The target is H/ACA ribonucleoprotein complex subunit 2, a eukaryotic protein belonging to the complex that converts uridine to pseudouridine in RNA.

Target sequence: MSSSESESEAPKKLFLSPIAKPLADPKLTLKLLKLVKKASKDKKISRGVKEVVKQVKKTKDSSRNKNRICIIAGDVSPIDVISHIPVLLEESGIKYIYVPSKESLGTASSTKRPTSIALVDLDNDSEHKKLLSQCLEKIPAVSI

Its binding site combines a helical stretch from I79 to E91, a loop from S17 to P22, the strand residue Y96 and the tail ending at I144. Nonpolar patches lie beside the acidic D80, E90 and E91.

The starting design is a 63-residue minibinder: GPSFEEQLRALFEAYLRRFRRQGLRTLDELLAAVANPENREFYQRLFRSMYRHYAAKKRKEQQ

Predicted starting complex, target first:
């Protein structure tokens, strides 16, 4: 009898939020967290719901969005805290993706606290734009 | 006010890209997902929260 179930459910965070889509696979997660860390060192990151919402609402020019990616933790509870974020990002034209763990996102963004959301916002001449582009390429396109 | 199903229709029509990213291509798929007893309470909480933001946004647009 082949073992069929134990590998399909991670012991920790087994039941990530059903809305944590698109979810980065492990390889992309490492790349995203690396990007977050580099952006944090350059002070080109906003973290937390309030700060991200404020920053998103300030930006009227969609031309900045090619330099942005928003990373959302898939294990945030209660869901009310973050339920409106993907809609806000879609309306603003900002690409986003989920990672499994708010702890990992916090560590990558240079904080001891779990971080539910981080907005990377690079300058046009940032040395990290290639890494950003590699991450953005992996976000599934959606047609209506 | 609008029924929960009416709220879902409004959200689906307003936020097609978001629902497509979740793998919900049609309103019928959304309604079926919400009707699943295992996730009903979660989806009711989620979509009522989303609808509050949607409705607040609509009121601001009328100002």
């Amino acid at each position: 009898m082949s073992s069929s179930e134990s590998e399909s459910e991670a012991p920790k965070k087994l039941f990530l939020s059903p809305i944590a889509k698109p979810l980065a696979d492990p390889k992309l997660t490492l790349k995203l967290l690396k990007l977050v860390k580099k952006a944090s060192k350059d002070k080109k990151i906003s973290r937390g719901v309030k700060e991200v919402v404020k920053q998103v609402k300030k930006t009227k020019d969609s031309s900045r969005n090619k330099n942005r990616i928003c990373i959302i933790a898939g294990d945030v509870s209660p869901i009310d805290v973050i339920s409106h974020i993907p809609v806000l990002l879609e309306e603003s034209g900002i690409k986003y993706i989920y990672v499994p763990s708010k702890e990992s996102l916090g560590t990558a963004s240079s904080t001891k606290r779990p971080t539910s959301i981080a907005l990377v916002d690079l300058d046009n001449d940032s040395e990290h734009k290639k890494l950003l582009s590699q991450c953005l390429e992996k976000i599934p396109a959606v047609s209506i | 006010g609008p029924s929960f199903e009416e709220q879902l229709r409004a959200l689906f029509e307003a936020y097609l890209r978001r629902f497509r990213r979740q793998g919900l291509r049609t309103l019928d798929e959304l309604l079926a997902a919400v009707a699943n007893p295992e996730n009903r309470e979660f989806y009711q909480r989620l979509f009522r929260s989303m609808y509050r933001h949607y409705a607040a946004k609509k009121r601001k647009e009328q100002q």

It faces the site mainly with helices 2 and 4. All structures and binding effects here are computational predictions, with no experimental measurements behind them. Each step mutates the binder in the best design so far and is compared with that design.

What does L46Y do in binder helix 4? It is computed to be favorable and is carried forward. The tyrosine rests against target I19, I79 and S83, as the leucine did. Elsewhere, binder R18 gains contact with target V87, binder F42 with target S17 and binder Y43 with target P18. A ring with a polar tip may suit this partly nonpolar patch and help neighboring residues settle.

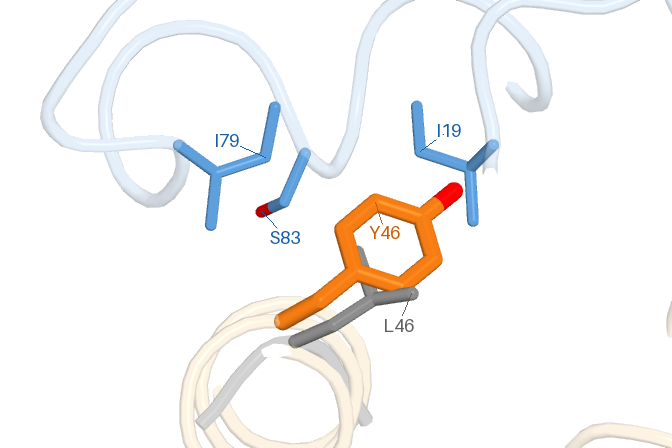
L46Y beside target I19, I79 and S83, with the old side chain gray, the new one orange and target residues blue. Throughout, dashed lines are the polar contacts of just the one model drawn; the text follows the consensus of the predictions, so the two can differ.

How does H53N fare, farther along helix 4? The computed effect is strongly unfavorable. Binder H53 lies against target H84, whereas the asparagine variant cannot be placed reliably on the target. The smaller amide may be a poor substitute for contact between two rings.

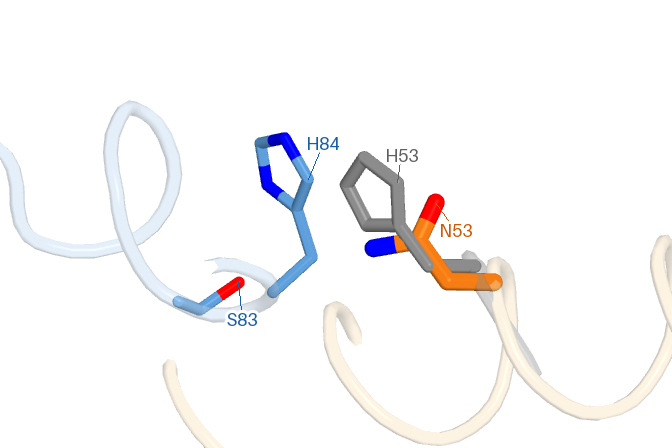
H53N with target S83 and H84.

What follows from Y43V, near the start of the same helix? This step is computed to be highly unfavorable. Binder Y43 leans on target P18, and with valine the binding arrangement becomes uncertain. Aromatic rings often sit well against proline, and a short, branched side chain probably cannot reach as far.

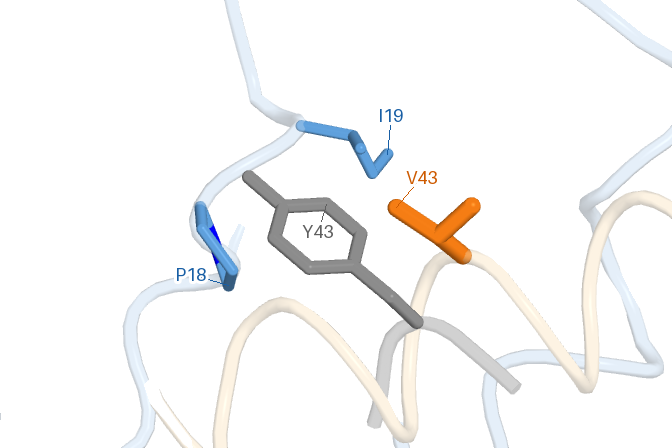
Y43V laid onto the earlier design's pose, with target P18 and I19.

What happens with R17G+K57Q, one mutation in each contacting helix? The pair is computed to be very unfavorable. Beforehand, binder R17 and K57 form salt bridges with target E90 and E91, respectively; afterward, no dependable arrangement emerges. Removing two positive charges opposite an acidic patch is a plausible cause, and glycine may also loosen helix 2, but the two effects cannot be separated.

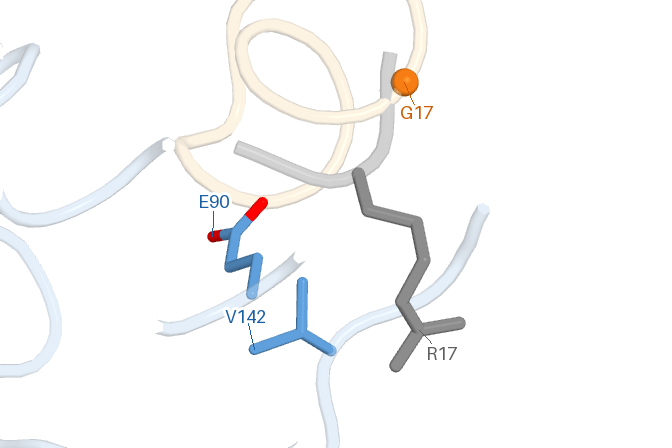
R17G with target E90 and V142.

Can histidine stand in for arginine through R21H in helix 2? The exchange is computed to be strongly unfavorable. Binder R21 lies against target E90, Y96 and V142 and makes a salt bridge with that glutamate. Histidine touches only target P22 and V142, and binder F42 also loses target S17. Being shorter and mostly uncharged, histidine seems unable to span this part of the site.

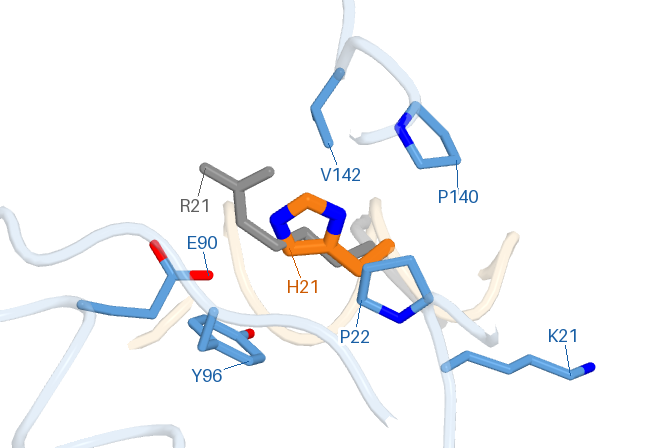
R21H among target K21, P22, E90, Y96, P140 and V142.

How does helix 4 respond to Y43L+K57R? Together they are computed to be highly unfavorable. Binder Y43 normally meets target P18, and binder K57 pairs with target E91, but this variant has no trustworthy placement. Keeping one position nonpolar and the other positive is apparently insufficient, although either mutation could be responsible.

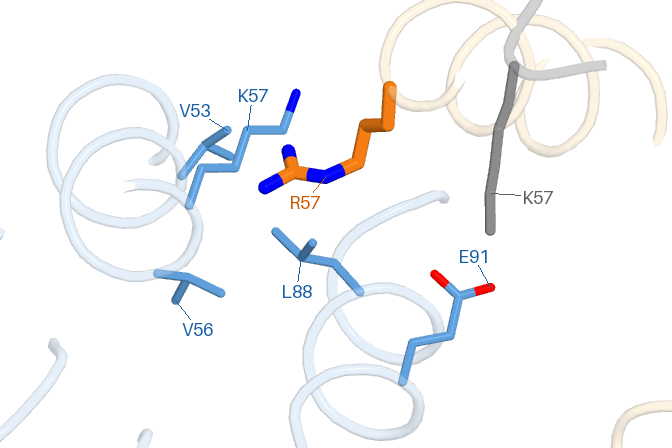
Binder K57R laid onto the earlier design's pose, with target V53, V56, K57, L88 and E91.

What about L16P, at the beginning of helix 2? It is computed to be favorable and joins L46Y in the best design so far. The leucine has no lasting target contact at this stage, while the proline sits against target I144. Proline disrupts the middle of a helix but is often tolerated in the first turn, where its rigidity may help position the binder against the target's tail.

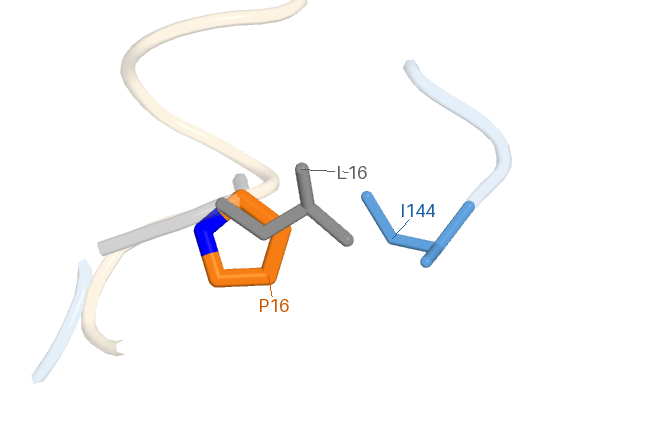
L16P with target I144.

Does R18Y, also in helix 2, make a difference? Its computed effect is roughly neutral, so the best design so far keeps its arginine. Binder R18 touches target P86 and hydrogen-bonds to target Y96, Y98 and the backbone of I19 and K21. Tyrosine instead rests on target P86 and V87, while binder Q22 picks up hydrogen bonds to target I19 and K21. Binder R21 stops packing against target E90, and binder R52 loses its salt bridge with target D80. The gains and losses appear to balance.

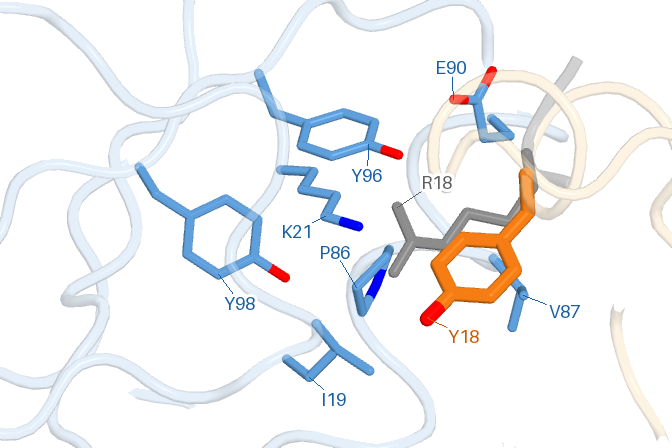
R18Y among target I19, K21, P86, V87, E90, Y96 and Y98.

What if two helix 2 arginines change at once, in R18Q+R20E? The result is computed to be very unfavorable. Binder Q18 touches only target V87, without the arginine's hydrogen bonds. Binder R20 meets target V142 and the S143 backbone, but its replacement finds no stable partner. Some backbone hydrogen bonds form elsewhere, yet binder P16 and R17 lose contacts with the target's tail. The shift toward negative charge near target E90 may contribute, though neither mutation is isolated.

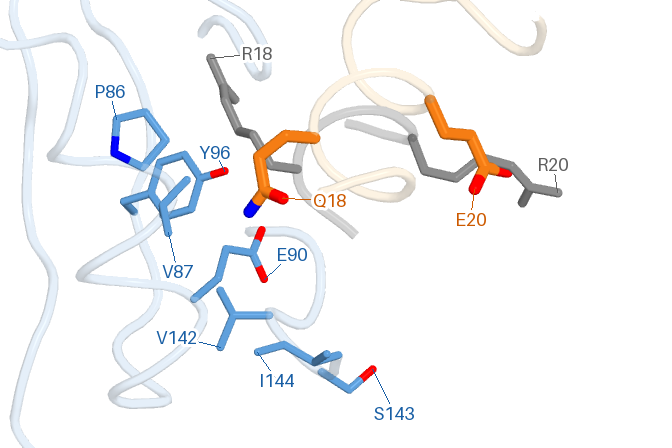
R18Q+R20E with target P86, V87, E90, Y96, V142, S143 and I144.

How does a smaller side chain do in helix 4, with Y46V? Valine is computed to be strongly unfavorable. It still meets target I19, I79 and S83, but distant contacts rearrange. Binder Y15 and R18 gain interactions, while binder P16 loses target I144 and binder R17 loses its bonds to target E90 and V142. Less bulk here may change how the whole binder sits.

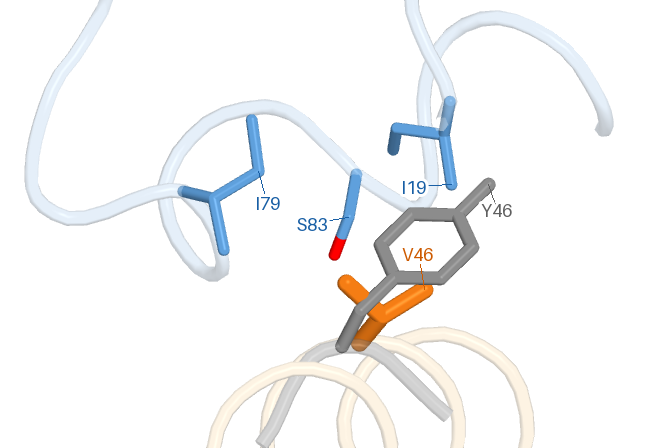
Y46V with target I19, I79 and S83.

What comes of R18K+R21M in helix 2? This combination is computed to be highly unfavorable. The lysine retains target P86 and the I19 backbone but lacks the hydrogen bonds to target K21, Y96 and Y98. The methionine retains target P22 and V142 but gives up Y96, the E90 salt bridge and the P140 backbone bond. Both replacements are long, so the missing polar interactions seem the likelier cause, with each mutation's share unknown.

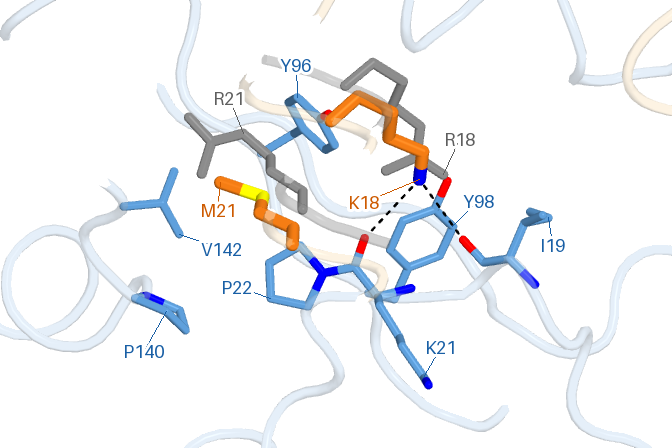
R18K+R21M with target I19, K21, P22, Y96, Y98, P140 and V142.

Where does Q22D, at the end of helix 2, lead? A large unfavorable effect is computed. Binder Q22 lies against target I19, and the aspartate variant yields no convincing arrangement. A shorter, charged side chain may be costly to bury beside that nonpolar residue.

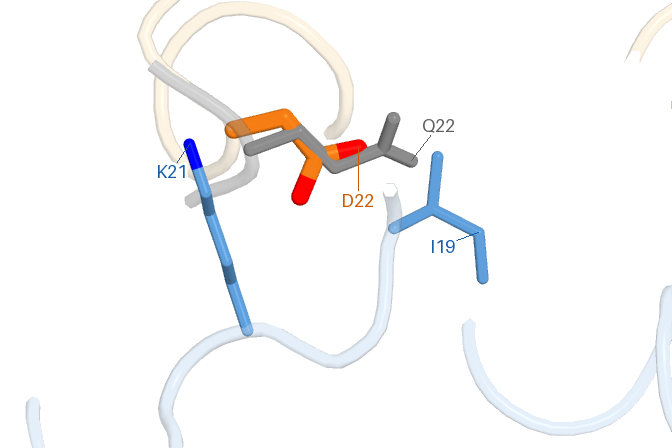
Q22D with target I19 and K21.

Will a neutral polar side chain serve in helix 2, as in R21Q? This mutation is computed to be strongly unfavorable. Glutamine touches target K21 and P22 and hydrogen-bonds to Y96, but drops the arginine's links to target E90, P140 and V142. Binder P16 and R20 also lose contacts with the target's tail. Taken with R21H, this suggests that the position needs arginine's combination of reach and charge.

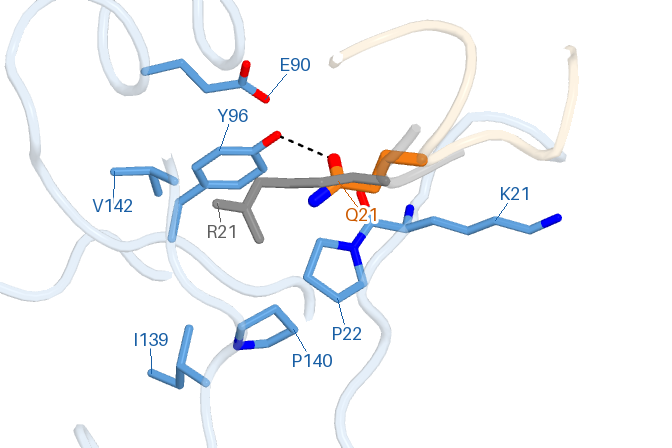
R21Q among target K21, P22, E90, Y96, I139, P140 and V142.

What is the effect of Y46F, which removes only a hydroxyl? It is computed to be unfavorable, though less so than valine. Phenylalanine meets the same target residues, I19, I79 and S83, so the contacts do not explain the difference. The series suggests that both the ring and its hydroxyl contribute.

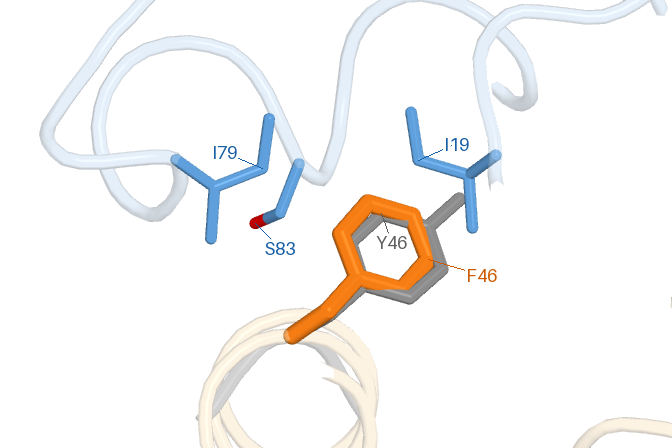
Y46F with target I19, I79 and S83.

How does S49H play out in the middle of helix 4? The computed outcome is unfavorable. Binder S49 touches target D80 and hydrogen-bonds to target S83. Histidine keeps only the first contact, and the salt bridge between binder R52 and target D80 disappears. The ring may be too bulky for a spot where serine fits closely.

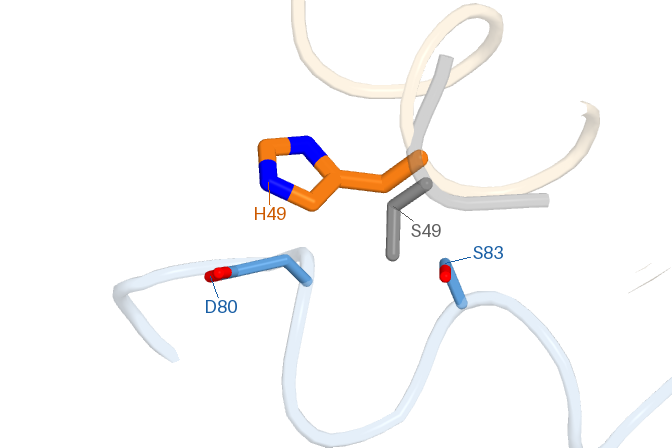
S49H with target D80 and S83.

Does N39D matter, in the loop before helix 4? It is computed to be very unfavorable. The asparagine only grazes target P18, and the aspartate grazes target K13 and P18. Farther away, binder Y15 and M50 gain contacts, while binder R17, R20 and R21 each lose one. The local contacts offer no clear reason for so large an effect.

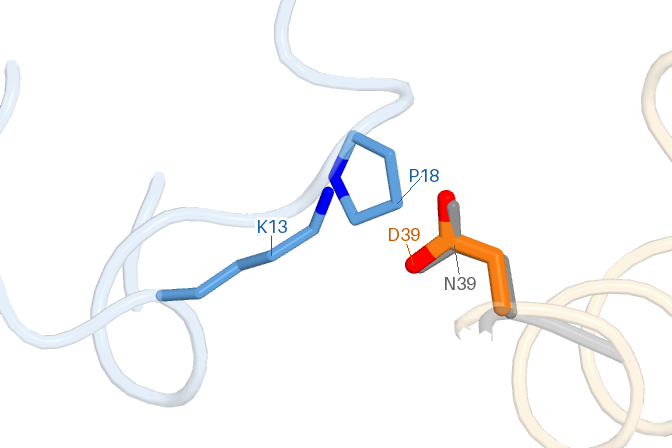
N39D with target K13 and P18.

What does R18Y+F47Y do across helices 2 and 4? The pair is computed to be favorable, and both mutations are carried forward. Binder Y18 again trades the arginine's hydrogen bonds for a place against target P86 and V87, with binder Q22 bonding to target I19 and K21. Binder Y47 brushes target I19, where the phenylalanine had no lasting contact, and the backbone of binder M50 gains a hydrogen bond to target S83. Since R18Y alone is neutral in the same design, F47Y appears to tip the balance, either by itself or in cooperation with it.

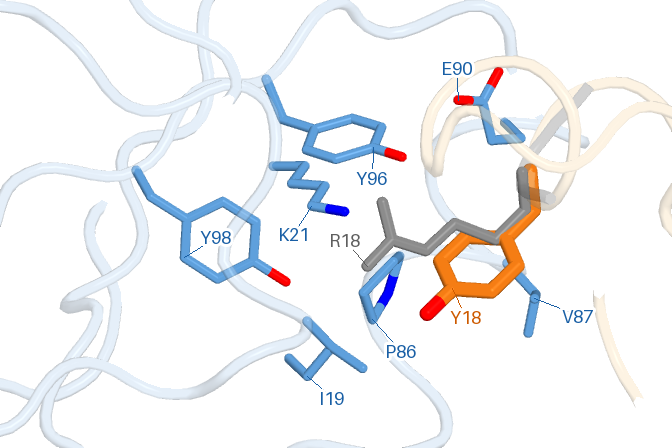
R18Y, from R18Y+F47Y, with target I19, K21, P86, V87, E90, Y96 and Y98.

How does R20S affect the design from helix 2? It is computed to be about neutral and is not kept. Binder R20 lies along target V142 and I144 and hydrogen-bonds to the S143 backbone, whereas serine only skims target V142 and S143. These contacts with the end of the target chain seem to add little overall.

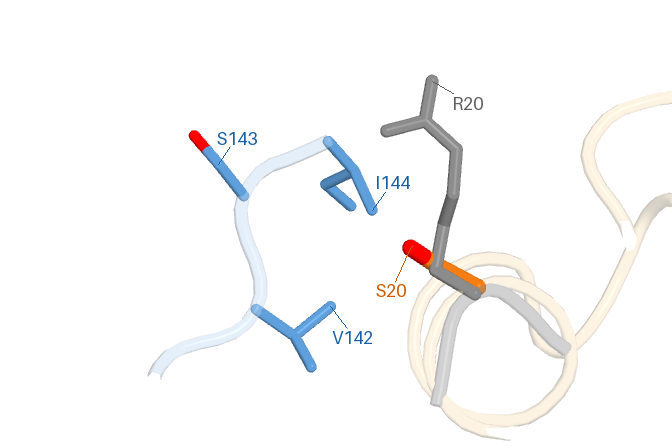
R20S with target V142, S143 and I144.

The best design overall carries L16P+R18Y+L46Y+F47Y. It is computed to be far more favorable than the start, and its interface is predicted with confidence.

Final sequence: GPSFEEQLRALFEAYPRYFRRQGLRTLDELLAAVANPENREFYQRYYRSMYRHYAAKKRKEQQ

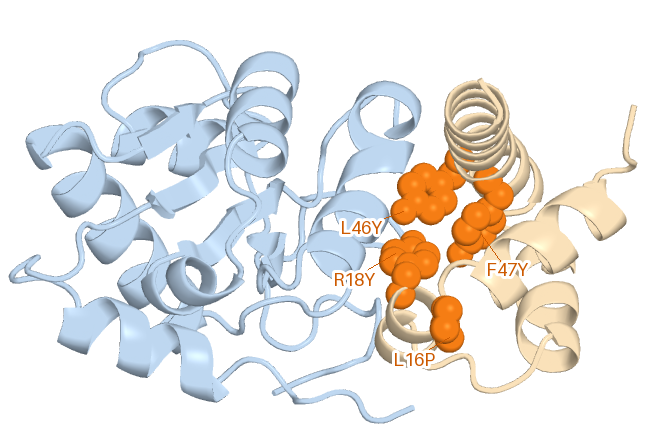
The final complex, with the target pale blue, the binder pale orange and the side chains that differ from the start as orange spheres.

Against this target, the predictions favor aromatic side chains on the nonpolar patches and positive charges facing the acidic ones. In binder helix 2, the clearest preference is for R21, which reaches target E90, Y96 and the tail. Proline suits binder position 16 beside target I144, and glutamine is preferred to aspartate at binder position 22 beside target I19. Binder position 18 accepts arginine or tyrosine, and position 20 arginine or serine.

In binder helix 4, the predictions favor Y46 against target I19, I79 and S83, Y43 against target P18, a small hydrogen-bonding S49 next to target S83, and H53 against target H84. Binder Y47 is favored in the company of Y18. Binder R45 and K57 pair with target D80 and E91, although neither is tested alone.

The binder changes to avoid, by these predictions, are shrinking the ring-bearing residues at 43, 46 and 53, removing the hydroxyl at 46, adding bulk at 49, replacing R21, placing aspartate at 22 or 39, and stripping the positive charges from 17 and 57 together.